Designing a minibinder against a NIPSNAP family protein

The target was a NIPSNAP family protein from the Terrabacteria group.

Target sequence: MLYELRVYEILPGRMPAMLARLERASEVFRQHGFDIAGVWTEVVDGNPRLIYINVYESLEAQQRQWEAFAQDPAWAAIEADSEEDGPIVAGVTSTFMDPAYFSPLK

Starting binder sequence: MAALIEEVFFLLKEAKELADDPEDKATVKLIYNLATRKVEALENGEEGGNPYYNQQIESDLKRQIKILEFIIKKKKKKKKKGKKGDKGKKN

Modelled complex:
């Protein structure tokens, strides 16, 4: 299995909006086959970050799923609604990871 | 890519001068740090076999441009509004 670490840099004060947007988007993610191992929040140097790990069968699957999700009108509507009072995300970092042989997630 | 990087840093200079509340100042600082890290990663060739890397950077830079433009427009409107506050001058 291929693992993707996604780190979202959240604008000051916008984490509640980010969490609400992702809660609404959870069904759209599921419809596009996303397998999410966990979702976390943290604060680094005073800046909120949202972190989640996705699981894929392959890099090709990851590419297909994100392309389809990005074009889904249901997501576009959720994104637009959530940003009515301004932007939420300042940056997104994606890192691909292979599990260690002893990892409980393989 | 070079043009997007130049635009982000150009807007950062203006937004830094105009940002006058804690959240906007924090936003400008965050974007400066994020953009600087992306430039350093590109110069070091650190993306490694990630086929999305350039697309992710371009998407982030475009997002950051929109955020900075929002701050600048908001502060220019506030600056114009504040300049008309001459209460004592009638003649």
């Amino acid at each position: 299995m291929l693992y993707e670490l996604r780190v979202y840099e959240i604008l000051p004060g916008r984490m509640p909006a980010m969490l609400a947007r992702l809660e609404r988007a959870s069904e759209v993610f599921r419809q596009h086959g996303f397998d999410i191992a966990g979702v976390w929040t943290e604060v680094v140097d005073g800046n909120p970050r949202l972190i989640y790990i996705n699981v894929y069968e392959s890099l090709e699957a990851q590419q297909r799923q994100w392309e389809a999700f990005a074009q889904d009108p249901a997501w576009a509507a959720i994104e637009a609604d959530s940003e009515e009072d301004g932007p939420i995300v300042a940056g997104v970092t994606s890192t691909f990871m292979d599990p260690a042989y002893f990892s409980p997630l393989k | 890519m070079a043009a997007l990087i130049e635009e982000v840093f150009f807007l950062l200079k203006e937004a830094k001068e105009l940002a006058d509340d804690p959240e906007d100042k924090a936003t400008v600082k965050l974007i400066y740090n994020l953009a600087t890290r992306k430039v350093e990663a590109l110069e070091n060739g650190e993306e490694g076999g990630n086929p999305y890397y350039n697309q992710q950077i371009e998407s982030d830079l475009k997002r950051q441009i929109k955020i900075l433009e929002f701050i600048i427009k908001k502060k220019k409107k506030k600056k114009k509004k504040g300049k008309k506050g001459d209460k004592g001058k009638k003649n």

All structures and outcomes here were computed, and none was checked by experiment.

1. The E23D + Y52H replacements were predicted to be neutral for affinity. In the binder's second helix, Glu23 had only grazed target Pro12 and Gly13, whereas the shorter Asp23 rested against Pro12. In the following loop, Tyr52 had lain against target Leu59 and Gln63, but His52 kept just a light touch on Gln63. Either these contacts mattered little or the changes offset each other. The starting sequence remained the working design.

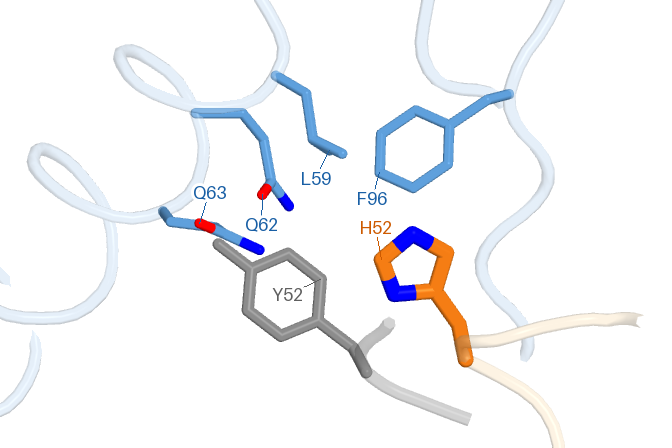
Y52H beside target Leu59, Gln62, Gln63 and Phe96, with the old side chain in gray, the new one in orange and target residues in blue. In every panel, a dashed line is a polar contact in that particular model; a bond that most other predictions lack is treated as absent in the text.

2. L34G scored far worse than the working design in the prediction and was discarded. Leu34, in the second helix, had packed against target Glu9 and Ala90, while glycine made no lasting contact. Removing the side chain probably left a gap in the interface, and glycine's flexibility may also have weakened the helix.

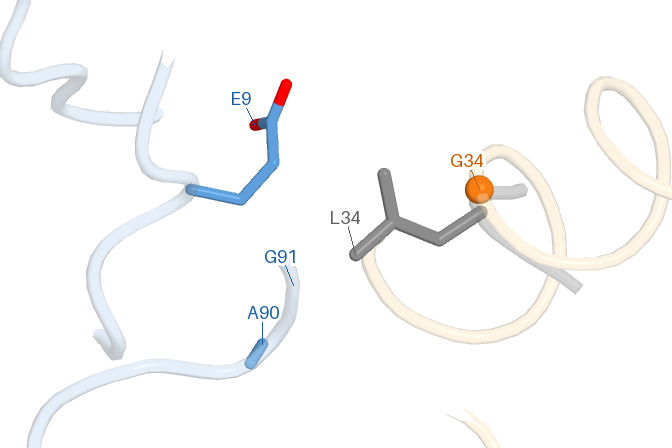
L34G beside target Glu9, Ala90 and Gly91.

3. The sequence containing F70W was predicted to bind more tightly and became the working design. Phe70, in the third helix, had no stable hold on the target, but Trp70 lay against the target loop at Gly86 and Pro87. Its larger ring likely reached a surface well suited to aromatic packing, formed by exposed glycine backbone and a proline ring. Binder Leu30 also gained contact with target Leu11, and binder Gln56 a hydrogen bond to the backbone of target Ser94.

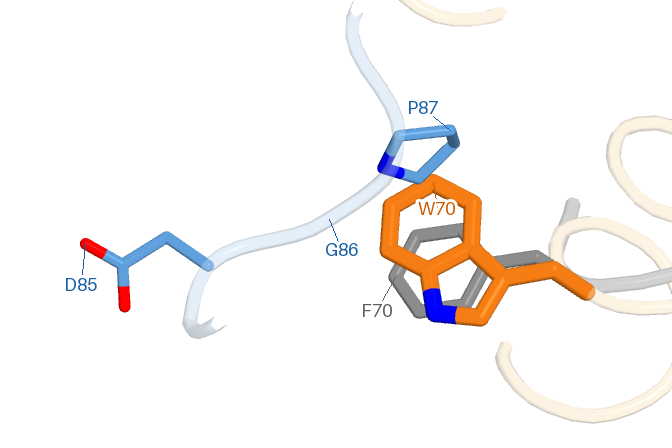
F70W beside target Asp85, Gly86 and Pro87.

4. Predicted binding after E23N + Y52F remained comparable, so the working design stood. Asn23 settled against target Pro12, which Glu23 had only brushed. Phe52 preserved the tyrosine's packing on target Leu59 and Gln63. Neither the charge at position 23 nor the hydroxyl at 52 seemed essential.

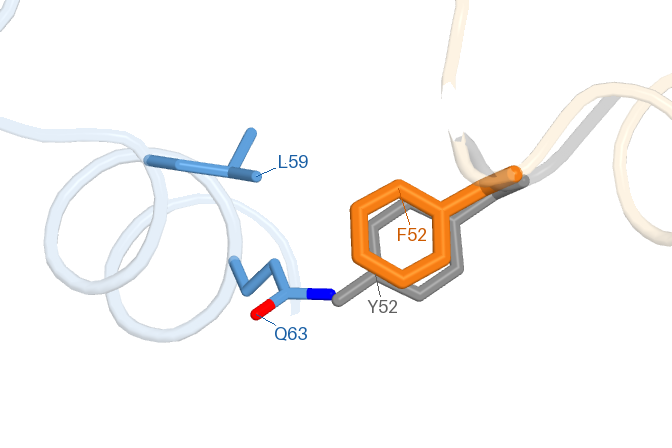
Y52F beside target Leu59 and Gln63.

5. The K80A variant was expected to engage the target about as strongly as the working design and was not adopted. Neither lysine nor alanine at this position, far along the third helix, made steady contact with the target, which probably explains the indifference.

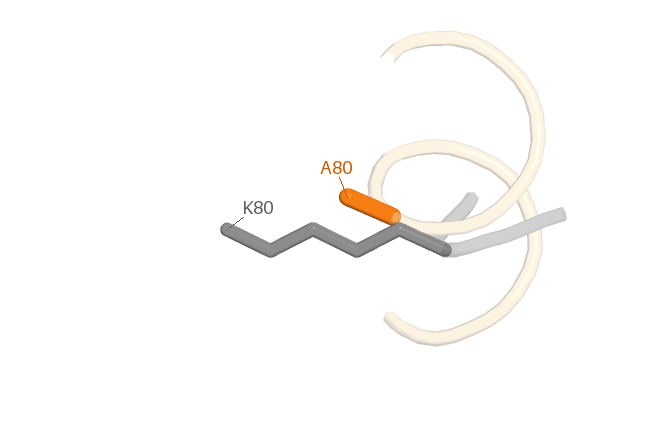
K80A, with no target residue close enough to be drawn.

6. The K38S replacement sharply reduced predicted affinity and was dropped. Lys38, in the second helix, had only skimmed target Thr93, yet with serine the binder could not be placed on the target with confidence. So faint a contact does not explain the loss. A long or positively charged side chain may have been needed here for less direct reasons.

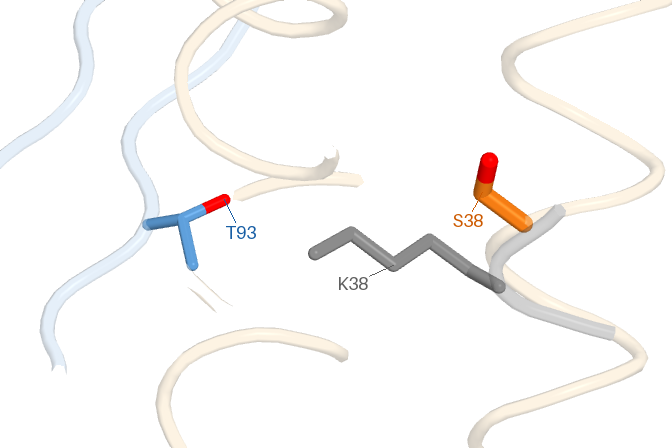
K38S beside target Thr93, with the variant laid onto the earlier design's pose.

7. Q56K came out worse than the working design in the prediction and was set aside. Gln56, in the third helix, had packed against target Thr93 and Ser94 and hydrogen bonded to the Ser94 backbone. Lys56 merely grazed Ser94, and binder Tyr52 lost contact with target Leu59. Lysine can donate hydrogen bonds but cannot accept them, which may have made it a poor partner for this target strand.

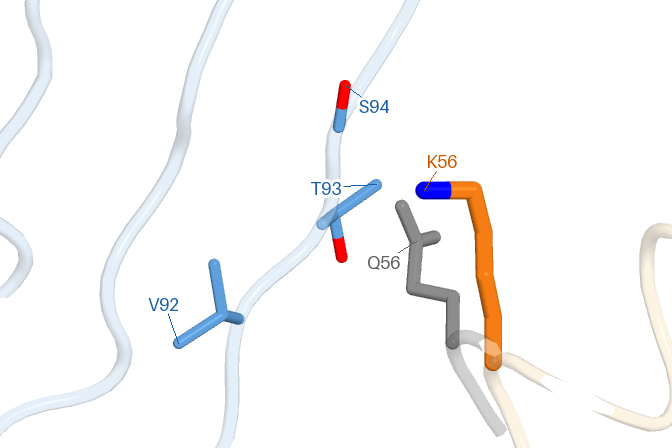
Q56K beside target Val92, Thr93 and Ser94.

8. The sequence containing G49N bound with essentially unchanged tightness in the model and was not kept. In the binder's loop, Gly49 had formed a backbone-to-backbone hydrogen bond with target Phe96, which Asn49 touched only lightly. Binder Pro51 meanwhile gained packing on target Leu59, so the loop may have traded one contact for another.

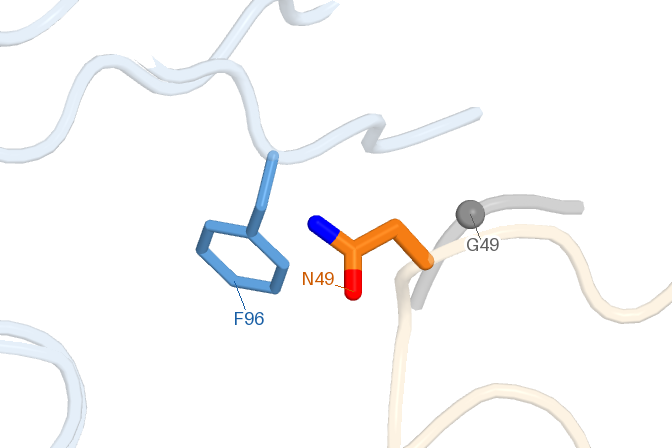
G49N beside target Phe96.

9. Predicted binding deteriorated after L34Y, and leucine was retained. Tyr34 still packed against target Glu9, exchanged leucine's Ala90 contact for Gly91, and added a hydrogen bond to the Val92 backbone. That bond evidently did not compensate. Together with the glycine result, this suggested a site that needed filling but suited a medium aliphatic side chain better than a large ring.

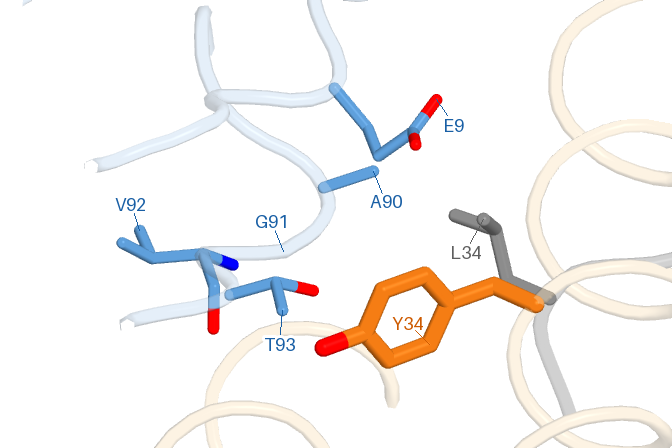
L34Y beside target Glu9, Ala90, Gly91, Val92 and Thr93.

10. The L30W + G49V variant was predicted to engage the target far less strongly than the working design and was rejected. Leu30, in the second helix, had packed against target Leu11 and Asn47. Trp30 spread further, onto Glu9, Ile10, Pro12 and Ala90, but binder Ala26 lost its contact with Pro12. Val49 packed on target Phe96 without glycine's backbone hydrogen bond. Crowding by tryptophan or strain in the loop could each have been responsible, and the wider contact brought no net benefit.

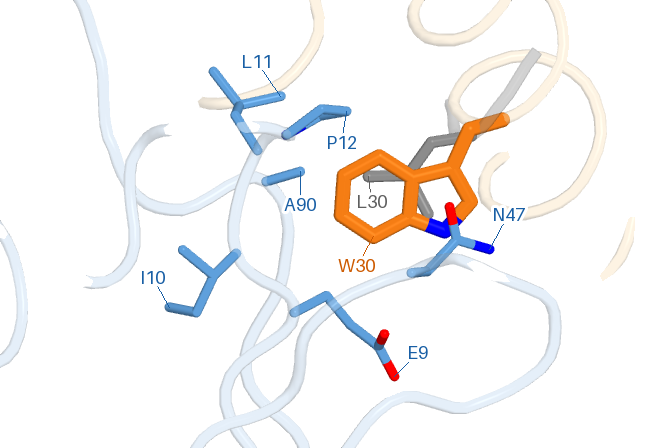
L30W beside target Glu9, Ile10, Leu11, Pro12, Asn47 and Ala90.

11. The R63Y replacement lowered predicted affinity and was not carried forward. Arg63, in the third helix, had packed along target Val89 and Ala90, whereas Tyr63 scarcely reached either. Arginine's long, flexible chain can offer nonpolar packing as well as charge, and it probably followed this surface better than a rigid ring could.

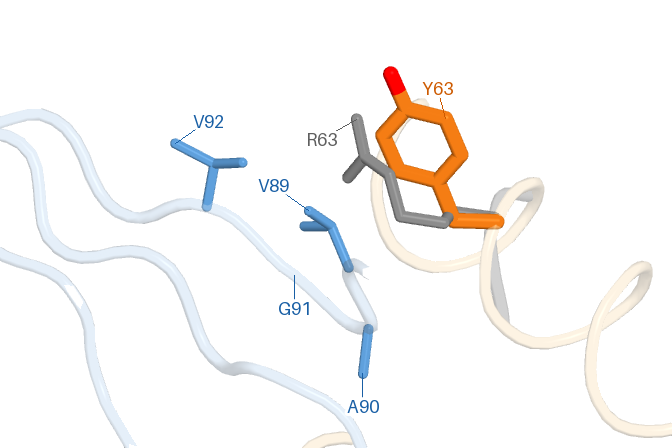
R63Y beside target Val89, Ala90, Gly91 and Val92.

12. L34F + P51L ranked below the working design in the prediction and was discarded. Like tyrosine, Phe34 packed against target Glu9 and Gly91 rather than Glu9 and Ala90. Leu51 lost the proline's contact with target Phe96. Binder Leu30 moved from target Leu11 and Asn47 to Glu9, and binder Ala26 left Pro12, while binder Tyr52 gained hydrogen bonds to target Glu4 and Arg6. The binder appeared to have shifted. This fitted a poor match for rings at 34, although losing the proline may also have contributed.

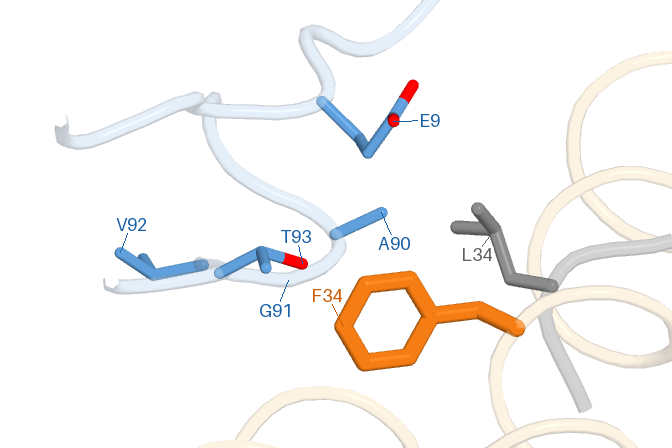
L34F beside target Glu9, Ala90, Gly91, Val92 and Thr93.

13. The sequence containing Q56T + W70K was predicted to bind more loosely and was not kept. The short Thr56 only brushed target Val92, giving up glutamine's packing and its hydrogen bond to the Ser94 backbone. Lys70 made slight contact with target Gly86 and Pro87, where tryptophan had packed. Binder Arg37 gained a salt bridge to target Glu9, but this apparently did not offset the losses, whose separate costs remained unknown.

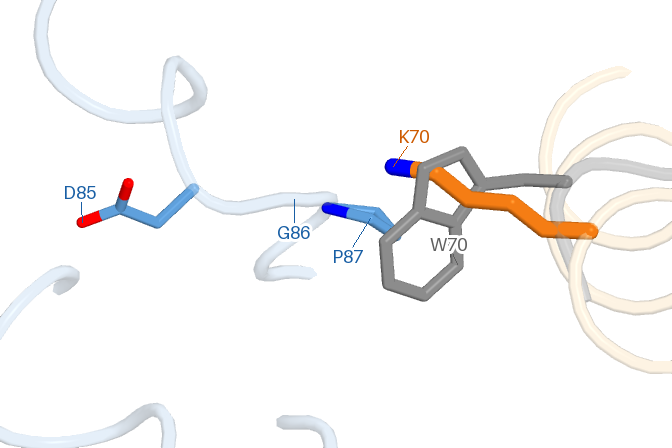
W70K beside target Asp85, Gly86 and Pro87.

14. Predicted binding improved after T27S, and this sequence became the working design. Threonine and serine at this second-helix position both touched target Leu11 and Pro12 only lightly, so the contacts did not explain the gain. Removing a branch so close to the backbone may have eased the local fit.

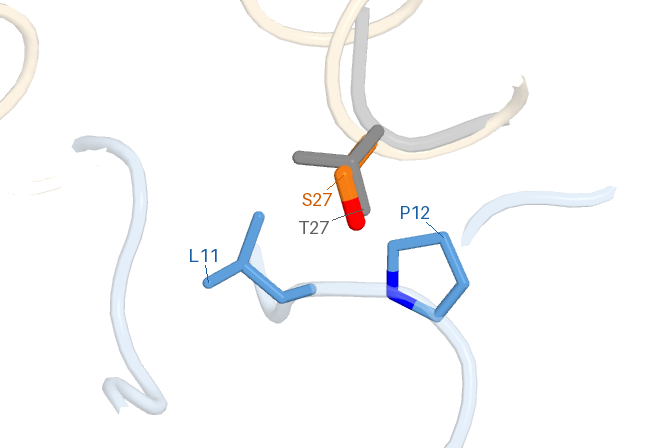
T27S beside target Leu11 and Pro12.

15. The Y52A + D60N variant was expected to engage the target about as strongly as the working design, which stayed in place. Ala52 gave up the tyrosine's contacts with target Leu59 and Gln63, and binder Asn50 lost its packing on Phe96. In the third helix, Asn60 preserved aspartate's packing on target Gly91 and Val92 and its hydrogen bond to the Val92 backbone. The ring at 52 thus seemed dispensable, and a neutral amide seemed adequate at 60.

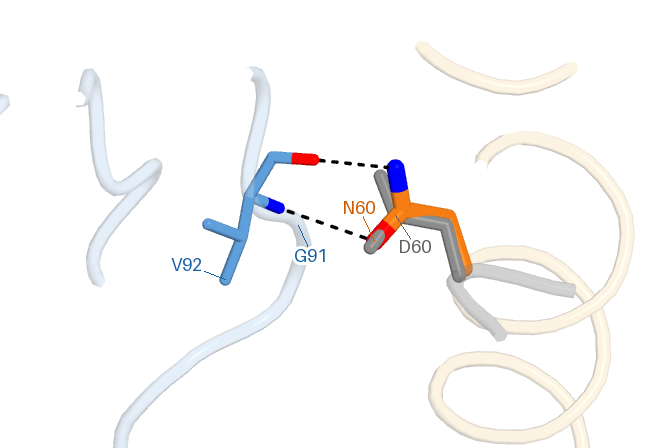
D60N beside target Gly91 and Val92.

16. The K38R + Q56E replacements enhanced predicted affinity and were carried forward. Lys38 had no steady target contact in the working design, whereas Arg38 hydrogen bonded to the backbone of target Val92. Glu56 kept glutamine's hydrogen bond to the Ser94 backbone and packed against Thr93 instead of Ser94. Binder Tyr52 gained a hydrogen bond to target Gln63, while binder Leu30 lost contact with Ala90. Pairing an arginine donor and a glutamate acceptor with the same target strand plausibly helped, but neither replacement was tested alone.

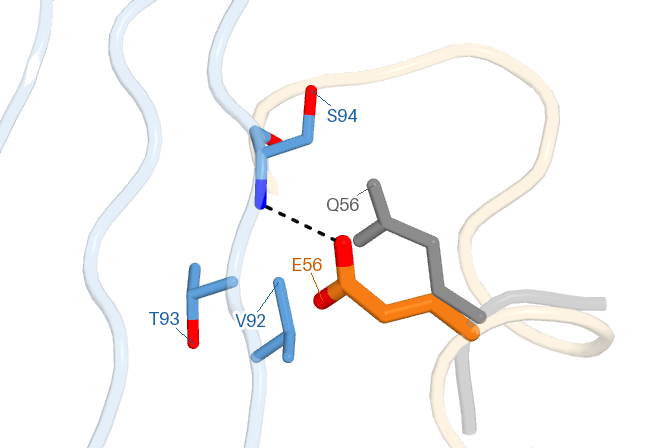
Q56E beside target Val92, Thr93 and Ser94.

The best design overall carried T27S + K38R + Q56E + F70W. It was predicted to bind far better than the starting sequence, with a confidently modelled interface.

Final binder sequence: MAALIEEVFFLLKEAKELADDPEDKASVKLIYNLATRRVEALENGEEGGNPYYNQEIESDLKRQIKILEWIIKKKKKKKKKGKKGDKGKKN

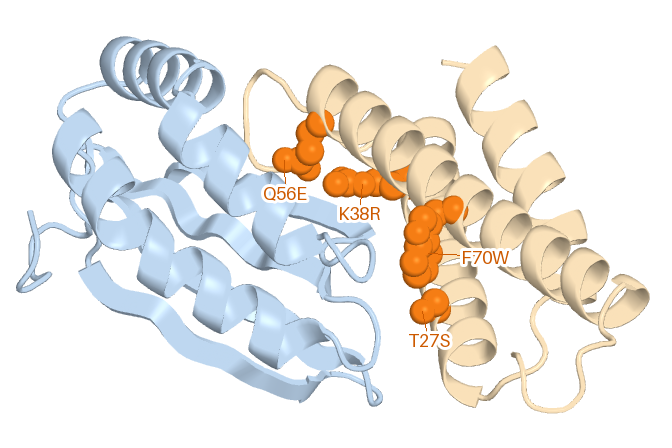
The final complex, with the target in pale blue, the binder in pale orange and the side chains that differ from the start as orange spheres.

The predictions favored a binder that offered hydrogen bonds to the exposed backbone of the target strand from Ala90 to Ser94. Binder Gln64 bonded to Ala90, Arg38 and Asp60 to Val92, and Glu56 and Asn50 to Ser94. Position 38 did best with a long, basic side chain, and position 56 with glutamate or glutamine, which are long enough to reach the backbone and can accept a hydrogen bond. Aspartate or asparagine served at 60.

Around these bonds, the predictions favored packing matched to the available space: leucine at binder position 34 against target Glu9 and Ala90, arginine at 63 along Val89 and Ala90, and tryptophan at 70 over Gly86 and Pro87. Near target Leu11 and Pro12, serine was preferred to threonine at 27. Binder Ala26, Leu30 and Ile67 completed this patch, though none was varied alone. Positions 23, 52 and 80 tolerated the replacements tried.

The predictions argued against glycine or tyrosine at 34, serine at 38, lysine at 56 and tyrosine at 63. Tryptophan at 30, phenylalanine at 34, valine at 49, leucine at 51, threonine at 56 and lysine at 70 were also suspect, but appeared only in paired replacements. Added bulk was favored at 70, where it reached unused target surface, and disfavored where it took the place of a side chain that already fitted.